# Reading the surface of archease with a helical minibinder

The surface of bacterial archease covered here consists of one helix, the loops beside it and a few strand residues. It mixes aromatic and aliphatic side chains with charges and accessible backbone.

Target sequence: MEKKYEVLPTTADVGLIAYGEDLITLFKNAAEGMFDLVAEMENVKPEKEEIVDITSPNLEELLVAWLNEMILLFDARWFLAKEYDITELSEKHLKAVVKGETYNAERHAIKTGIKGATYHKLEVKKMDGLWRAQVIFDV

Starting binder, 75 residues: MDELERAILRAFAEDLREAESEEELEEILKRIKERLAEALDDEDEEEVEEKFKRLKKYFRRMFDAQMYYRARRAR

Backbone model:
Amino acid sequence: MEKKYEVLPTTADVGLIAYGEDLITLFKNAAEGMFDLVAEMENVKPEKEEIVDITSPNLEELLVAWLNEMILLFDARWFLAKEYDITELSEKHLKAVVKGETYNAERHAIKTGIKGATYHKLEVKKMDGLWRAQVIFDV
Amino acid sequence: MDELERAILRAFAEDLREAESEEELEEILKRIKERLAEALDDEDEEEVEEKFKRLKKYFRRMFDAQMYYRARRAR
Repeated sequence: MEKKYEVLPTTADVGLIAYGEDLITLFKNAAEGMFDLVAEMENVKPEKEEIVDITSPNLEELLVAWLNEMILLFDARWFLAKEYDITELSEKHLKAVVKGETYNAERHAIKTGIKGATYHKLEVKKMDGLWRAQVIFDV
Repeated sequence: MDELERAILRAFAEDLREAESEEELEEILKRIKERLAEALDDEDEEEVEEKFKRLKKYFRRMFDAQMYYRARRAR
């Protein structure tokens, strides 16, 4: 298994590079990498579900919308997303069932607050059979 | 986020999650500032204000997200 994601150092914000053999895997790995920045995810259990159904004008904006929906679920409901069942994914539409749980102060540790995924240097492309995405977060 | 700020986040997370009004948020923020002042001793008011500013932005963002999400779900 190749690398799923890596942190991209920046001067003021945090970046992530995610990889996937297909788009579904790419989107899952991007969200997983983002939450690894947000919290210690080892002890998060996939006991509760949240439904995601989003549209966007293109693939790059769809990725940002996906990540920002995950951020909204955390900000609004303290939901730490652990597992992702993406049931529909095109360049303009994503439907998923996301499994995780509410932050529990006795079991979970928060690492970094993320205000949002941005369009700064946003890139989604396929190279040599591998999807790659670069996202810069506002922290 | 340093360890003191994390400890305060842990201490007030449930109160924030249950907050439903601006008045409740402001009460939480008041308690956070008091906790910071106690933890840092009154001799470092600049450090208290800087940490409070960061925590206030964080709690405000999460409260606003809660209200937005609640309004969206009610539709």

Each variant is compared with the template, the best design so far. The first template has no reliably placed binding pose. All structures and changes in binding come from computation, not experiment.

## 1. A65G

Q: What does A65G do in the binder's third helix?

A: Predicted binding is reduced, and the template stays. Neither design docks convincingly, so contacts cannot explain the result.

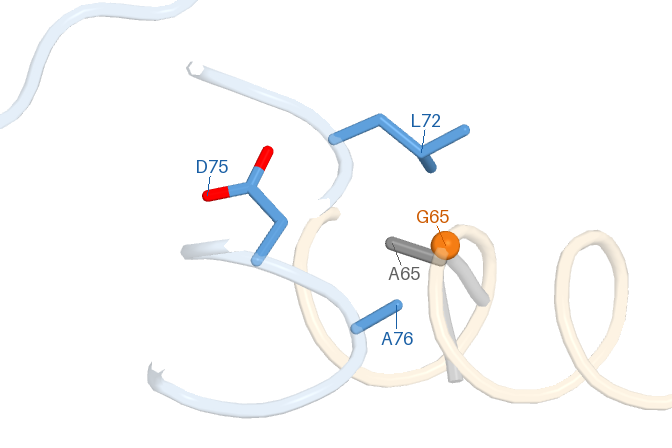
A65G near target L72, D75 and A76, with the old side chain in gray, the new in orange and target residues in blue. Here and below, any dashes link polar atoms that lie close in one sampled model; some don't hold up in repeat predictions, and the text doesn't count them.

## 2. R61L

Q: How does R61L, a turn earlier, fare?

A: The calculation disfavors it, and arginine stays. Leucine trades charge for a hydrophobic group, but with the pose still uncertain, no contact accounts for the loss.

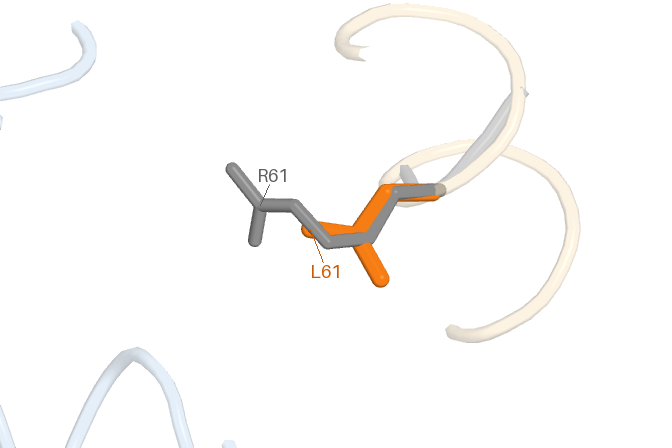
R61L, with the old binder laid onto the new pose and no target residue close enough to draw.

## 3. Q66W

Q: What about Q66W, which adds a large ring to helix 3?

A: The modelled interaction gets weaker, so the replacement is dropped. Again there is no dependable pose to interpret.

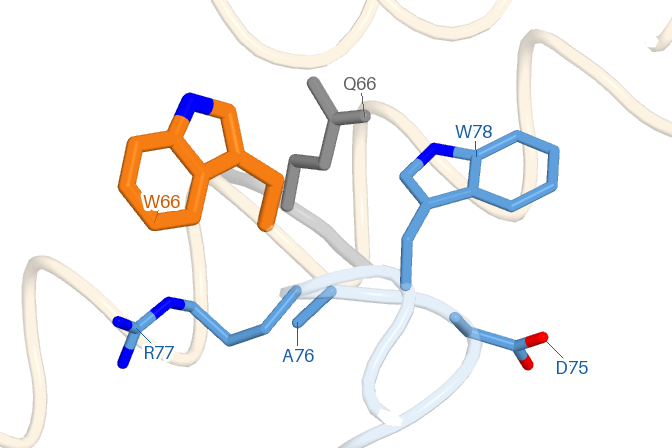
Q66W near target D75, A76, R77 and W78.

## 4. R10K+M62K+Q66L

Q: What happens when R10K+M62K+Q66L alters helices 1 and 3 together?

A: Predicted binding is improved, and this becomes the template. A well-defined pose appears. Binder K10 rests against target A105 and forms a salt bridge with E106, while binder L66 meets A76.

Binder K62 lies along target F74, D75 and W78, forming a salt bridge with D75 and a hydrogen bond to the F74 backbone. Lysine's carbon chain and charged tip suit such a mixed site, though no single replacement can be credited.

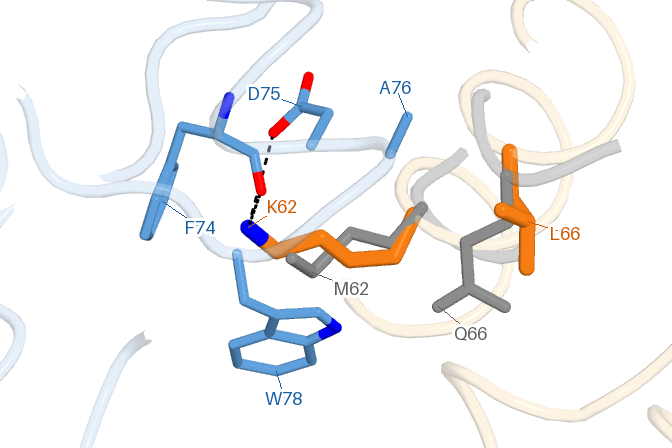
M62K and Q66L with target F74, D75, A76 and W78.

## 5. R17K+K57M+L66I

Q: How does the interface respond to R17K+K57M+L66I?

A: The combination is expected to reduce affinity and is set aside. In the template, binder R17 touches target W78 and T102, K57 sits near the like-charged K115, and L66 contacts A76. The variant's pose is uncertain, and the three effects cannot be separated.

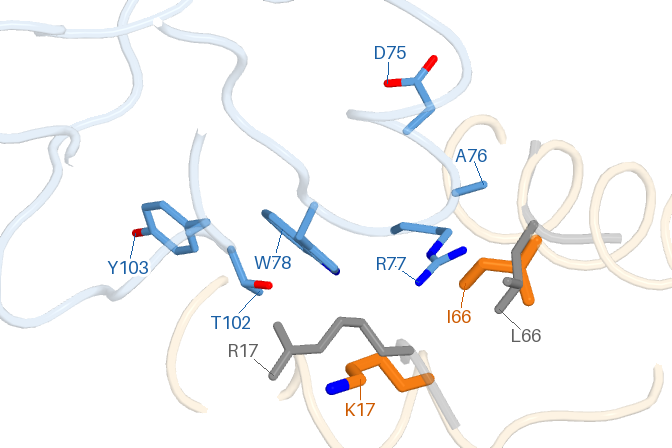
R17K and L66I with target D75, A76, R77, W78, T102 and Y103.

## 6. A65H

Q: What comes of A65H in helix 3?

A: Predicted binding is sharply reduced, so alanine stays. Its methyl group nestles against target D75 and A76, whereas histidine leaves no reliable pose. The ring is probably too bulky for this close approach.

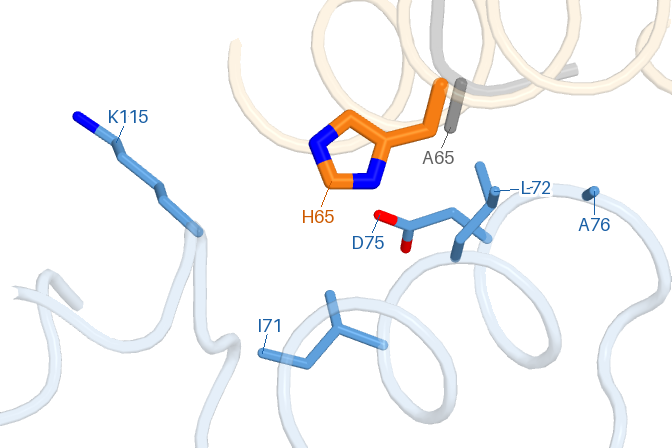
A65H with target I71, L72, D75, A76 and K115.

## 7. L16F

Q: Does L16F in helix 1 make a difference?

A: Predicted binding is essentially unchanged, and the template stands. Leucine only grazes target W78. Phenylalanine makes fuller contact, and binder F59 joins in, but the salt bridge from binder K10 to E106 disappears. These changes may cancel.

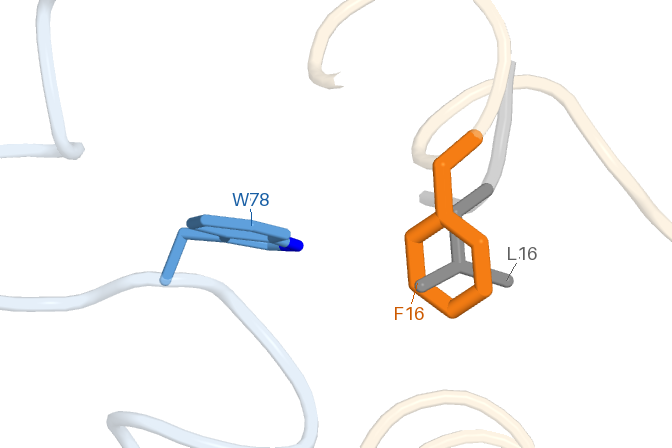
L16F beside target W78.

## 8. K57Y

Q: What is the effect of K57Y in helix 3?

A: The modelled interaction stays about as strong, and lysine is retained. Tyrosine replaces a like-charge pairing with target K115 by close contact and a hydrogen bond, and binder R61 bonds to the K115 backbone. However, the bridge from binder K10 to E106 is lost, perhaps offsetting those gains.

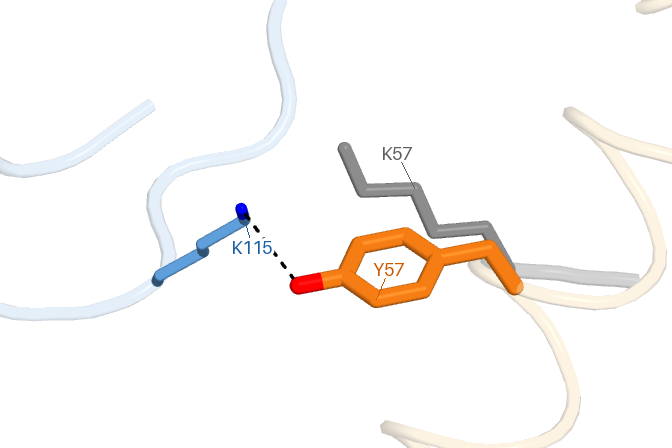
K57Y beside target K115.

## 9. A65I

Q: How does the hydrophobic replacement A65I fare?

A: It is strongly disfavored by the calculation and discarded. Alanine's fit against target D75 and A76 gives way to an uncertain pose. Both isoleucine and histidine fare badly, suggesting that size is the obstacle.

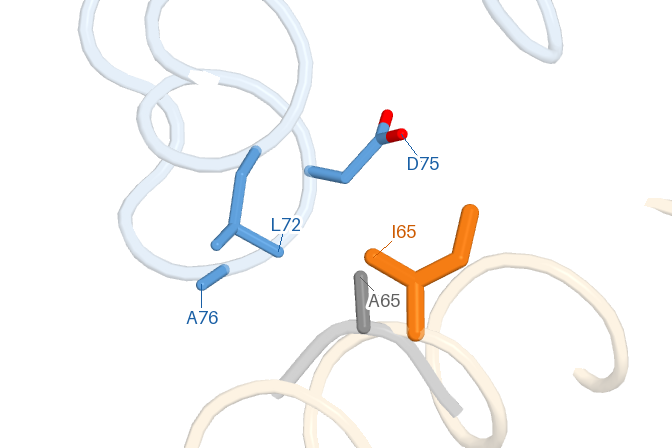
A65I with target L72, D75 and A76.

## 10. R6Q

Q: What does R6Q do near the start of helix 1?

A: The modelled interaction gets much stronger, making this the new template. Arginine merely brushes target I110. Glutamine settles against A109 and hydrogen-bonds to the I110 backbone, so its shorter, neutral side chain seems a better match for this loop. Binder M1 also gains contact with I110, although binder L9 leaves W78.

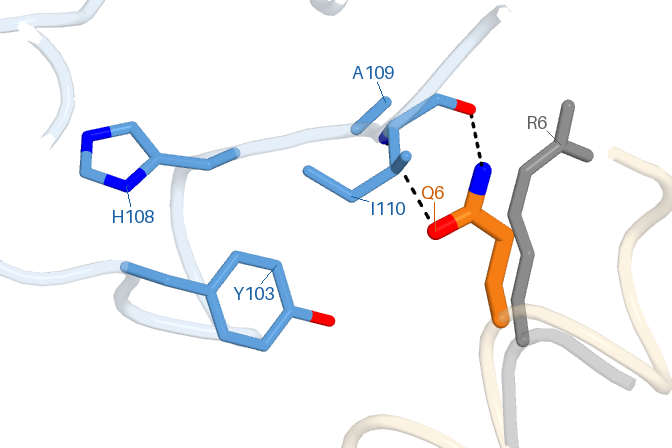
R6Q with target Y103, H108, A109 and I110.

## 11. A65G

Q: What does A65G do on the current template?

A: Predicted binding drops steeply, and alanine is kept. Glycine only skims target L72, D75 and A76. Binder R61 gains contact with D75, but binder A13 loses Y103. In this background, the methyl group probably helps seat the helix, and glycine's flexibility may add a cost.

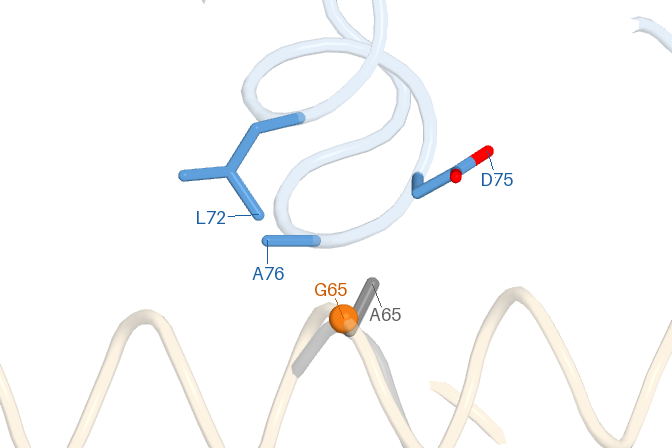
A65G with target L72, D75 and A76.

## 12. A13D

Q: What follows from A13D in helix 1?

A: It is expected to reduce affinity greatly and is not adopted. Alanine sits against target W78 and Y103, while aspartate keeps only W78. A carboxylate is costly to strip of water, which likely makes it a poor neighbor for these rings.

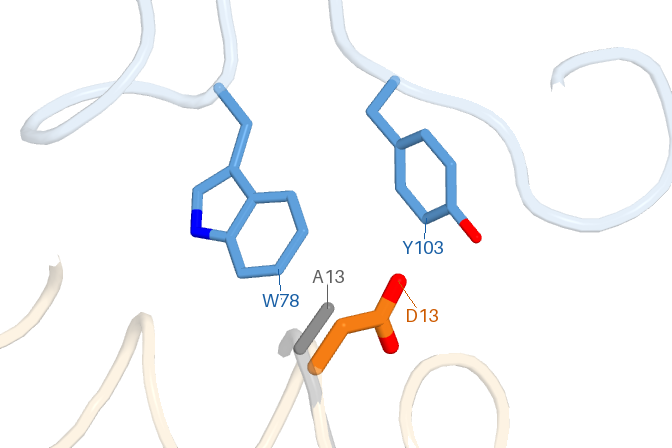
A13D with target W78 and Y103.

## 13. Y58F

Q: Does Y58F, which removes a hydroxyl from helix 3, matter?

A: The calculation favors it, and it joins the template. Tyrosine sits loosely by target F74, W78, I110 and G113, whereas phenylalanine fits snugly against them. This largely nonpolar pocket plausibly prefers a plain ring. Binder M1 and K57 gain hydrogen bonds to the backbones of target K111 and V139, respectively, while binder R61 loses its salt bridge with D75.

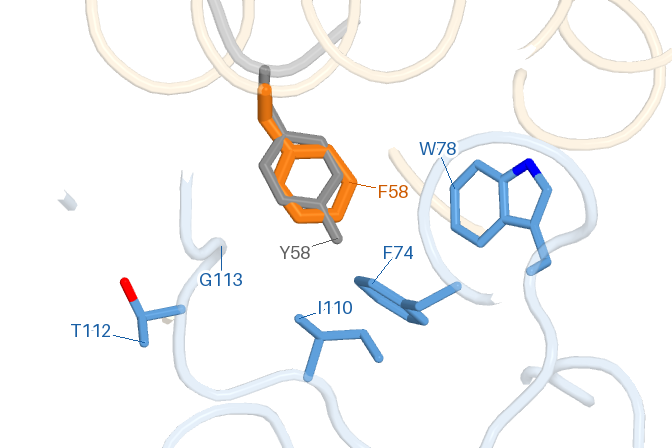
Y58F with target F74, W78, I110, T112 and G113.

## 14. E34A+R61M+A65G

Q: What does E34A+R61M+A65G do across helices 2 and 3?

A: Predicted binding is about the same, so the template is kept. Binder position 34 has no lasting target contact either way. M61 preserves arginine's contacts with target I114 and K115 and adds G113. G65 again loosens contact with D75 and A76, and binder A13 loses Y103.

Glycine is therefore tolerated in this setting. Methionine may compensate, but the other replacements or the newer template could also be responsible.

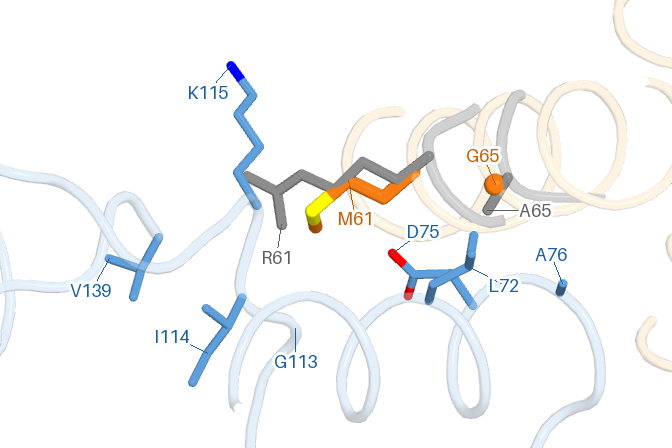
R61M and A65G with target L72, D75, A76, G113, I114, K115 and V139.

## 15. L9I

Q: How does L9I, a change of branching in helix 1, fare?

A: The modelled interaction weakens, and leucine stays. Isoleucine keeps target Y103 and I110 and adds W78, and binder Q6 gains contact with I110. Yet binder F58 loses G113. Branching nearer the backbone may disturb that neighboring fit, though the contacts do not settle it.

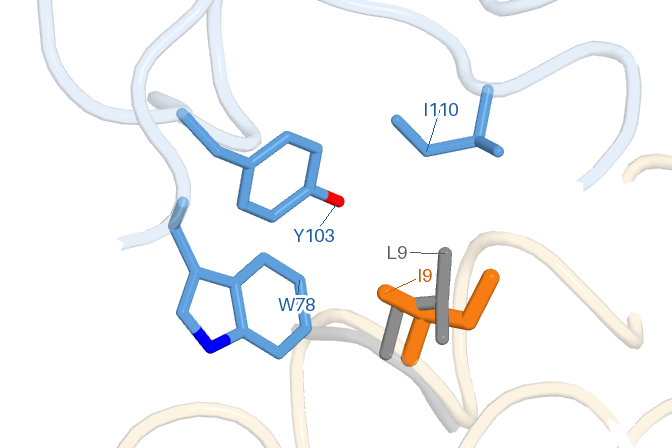
L9I with target W78, Y103 and I110.

## 16. R17M

Q: What about R17M, further along helix 1?

A: Predicted binding hardly moves, and arginine remains. Methionine keeps contact with target W78 and adds T102, while binder L16 also reaches W78. The positive charge appears dispensable here.

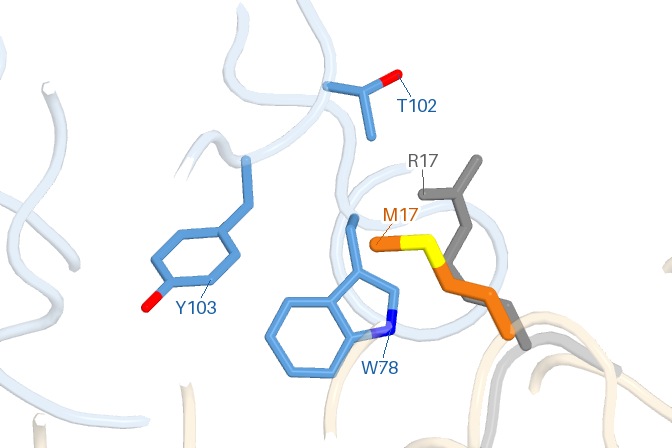
R17M with target W78, T102 and Y103.

## What this target wants from a binder

The best design carries R6Q+R10K+Y58F+M62K+Q66L. It has a confidently modelled interface and much stronger predicted binding than the start.

Final binder: MDELEQAILKAFAEDLREAESEEELEEILKRIKERLAEALDDEDEEEVEEKFKRLKKFFRRKFDALMYYRARRAR

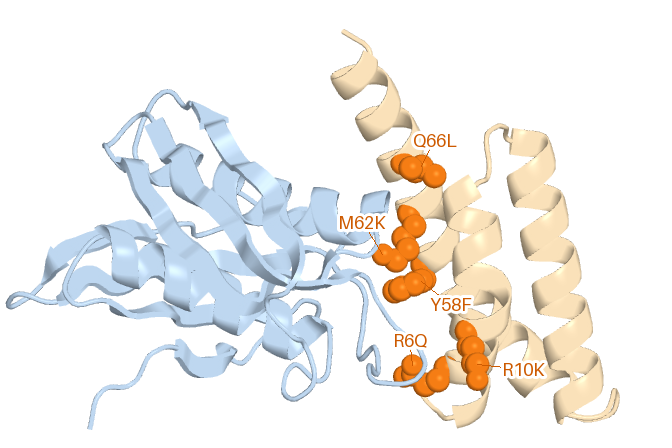
The final complex, with the target in pale blue, the binder in pale orange and side chains that differ from the start as orange spheres.

The predictions favor nonpolar side chains from helices 1 and 3 around target F74, W78, Y103 and I110: phenylalanine at binder position 58, leucine at 9 and alanine at 13. Alanine is also the safest choice at 65, facing target D75 and A76.

Around this core, they favor glutamine at binder position 6, bonding to the target loop's backbone. Binder K10, K62 and L66 are supported as a group, with the lysines pairing with target E106 and D75. Binder Y68, Y69 and R72 extend the interface along the target helix, but were not varied.

The calculations argue against bulk at binder position 65, aspartate at 13, isoleucine at 9 and a ring hydroxyl at 58. Glycine at 65 is risky, and extra contacts at 16, 17 or 57 bring no clear predicted gain.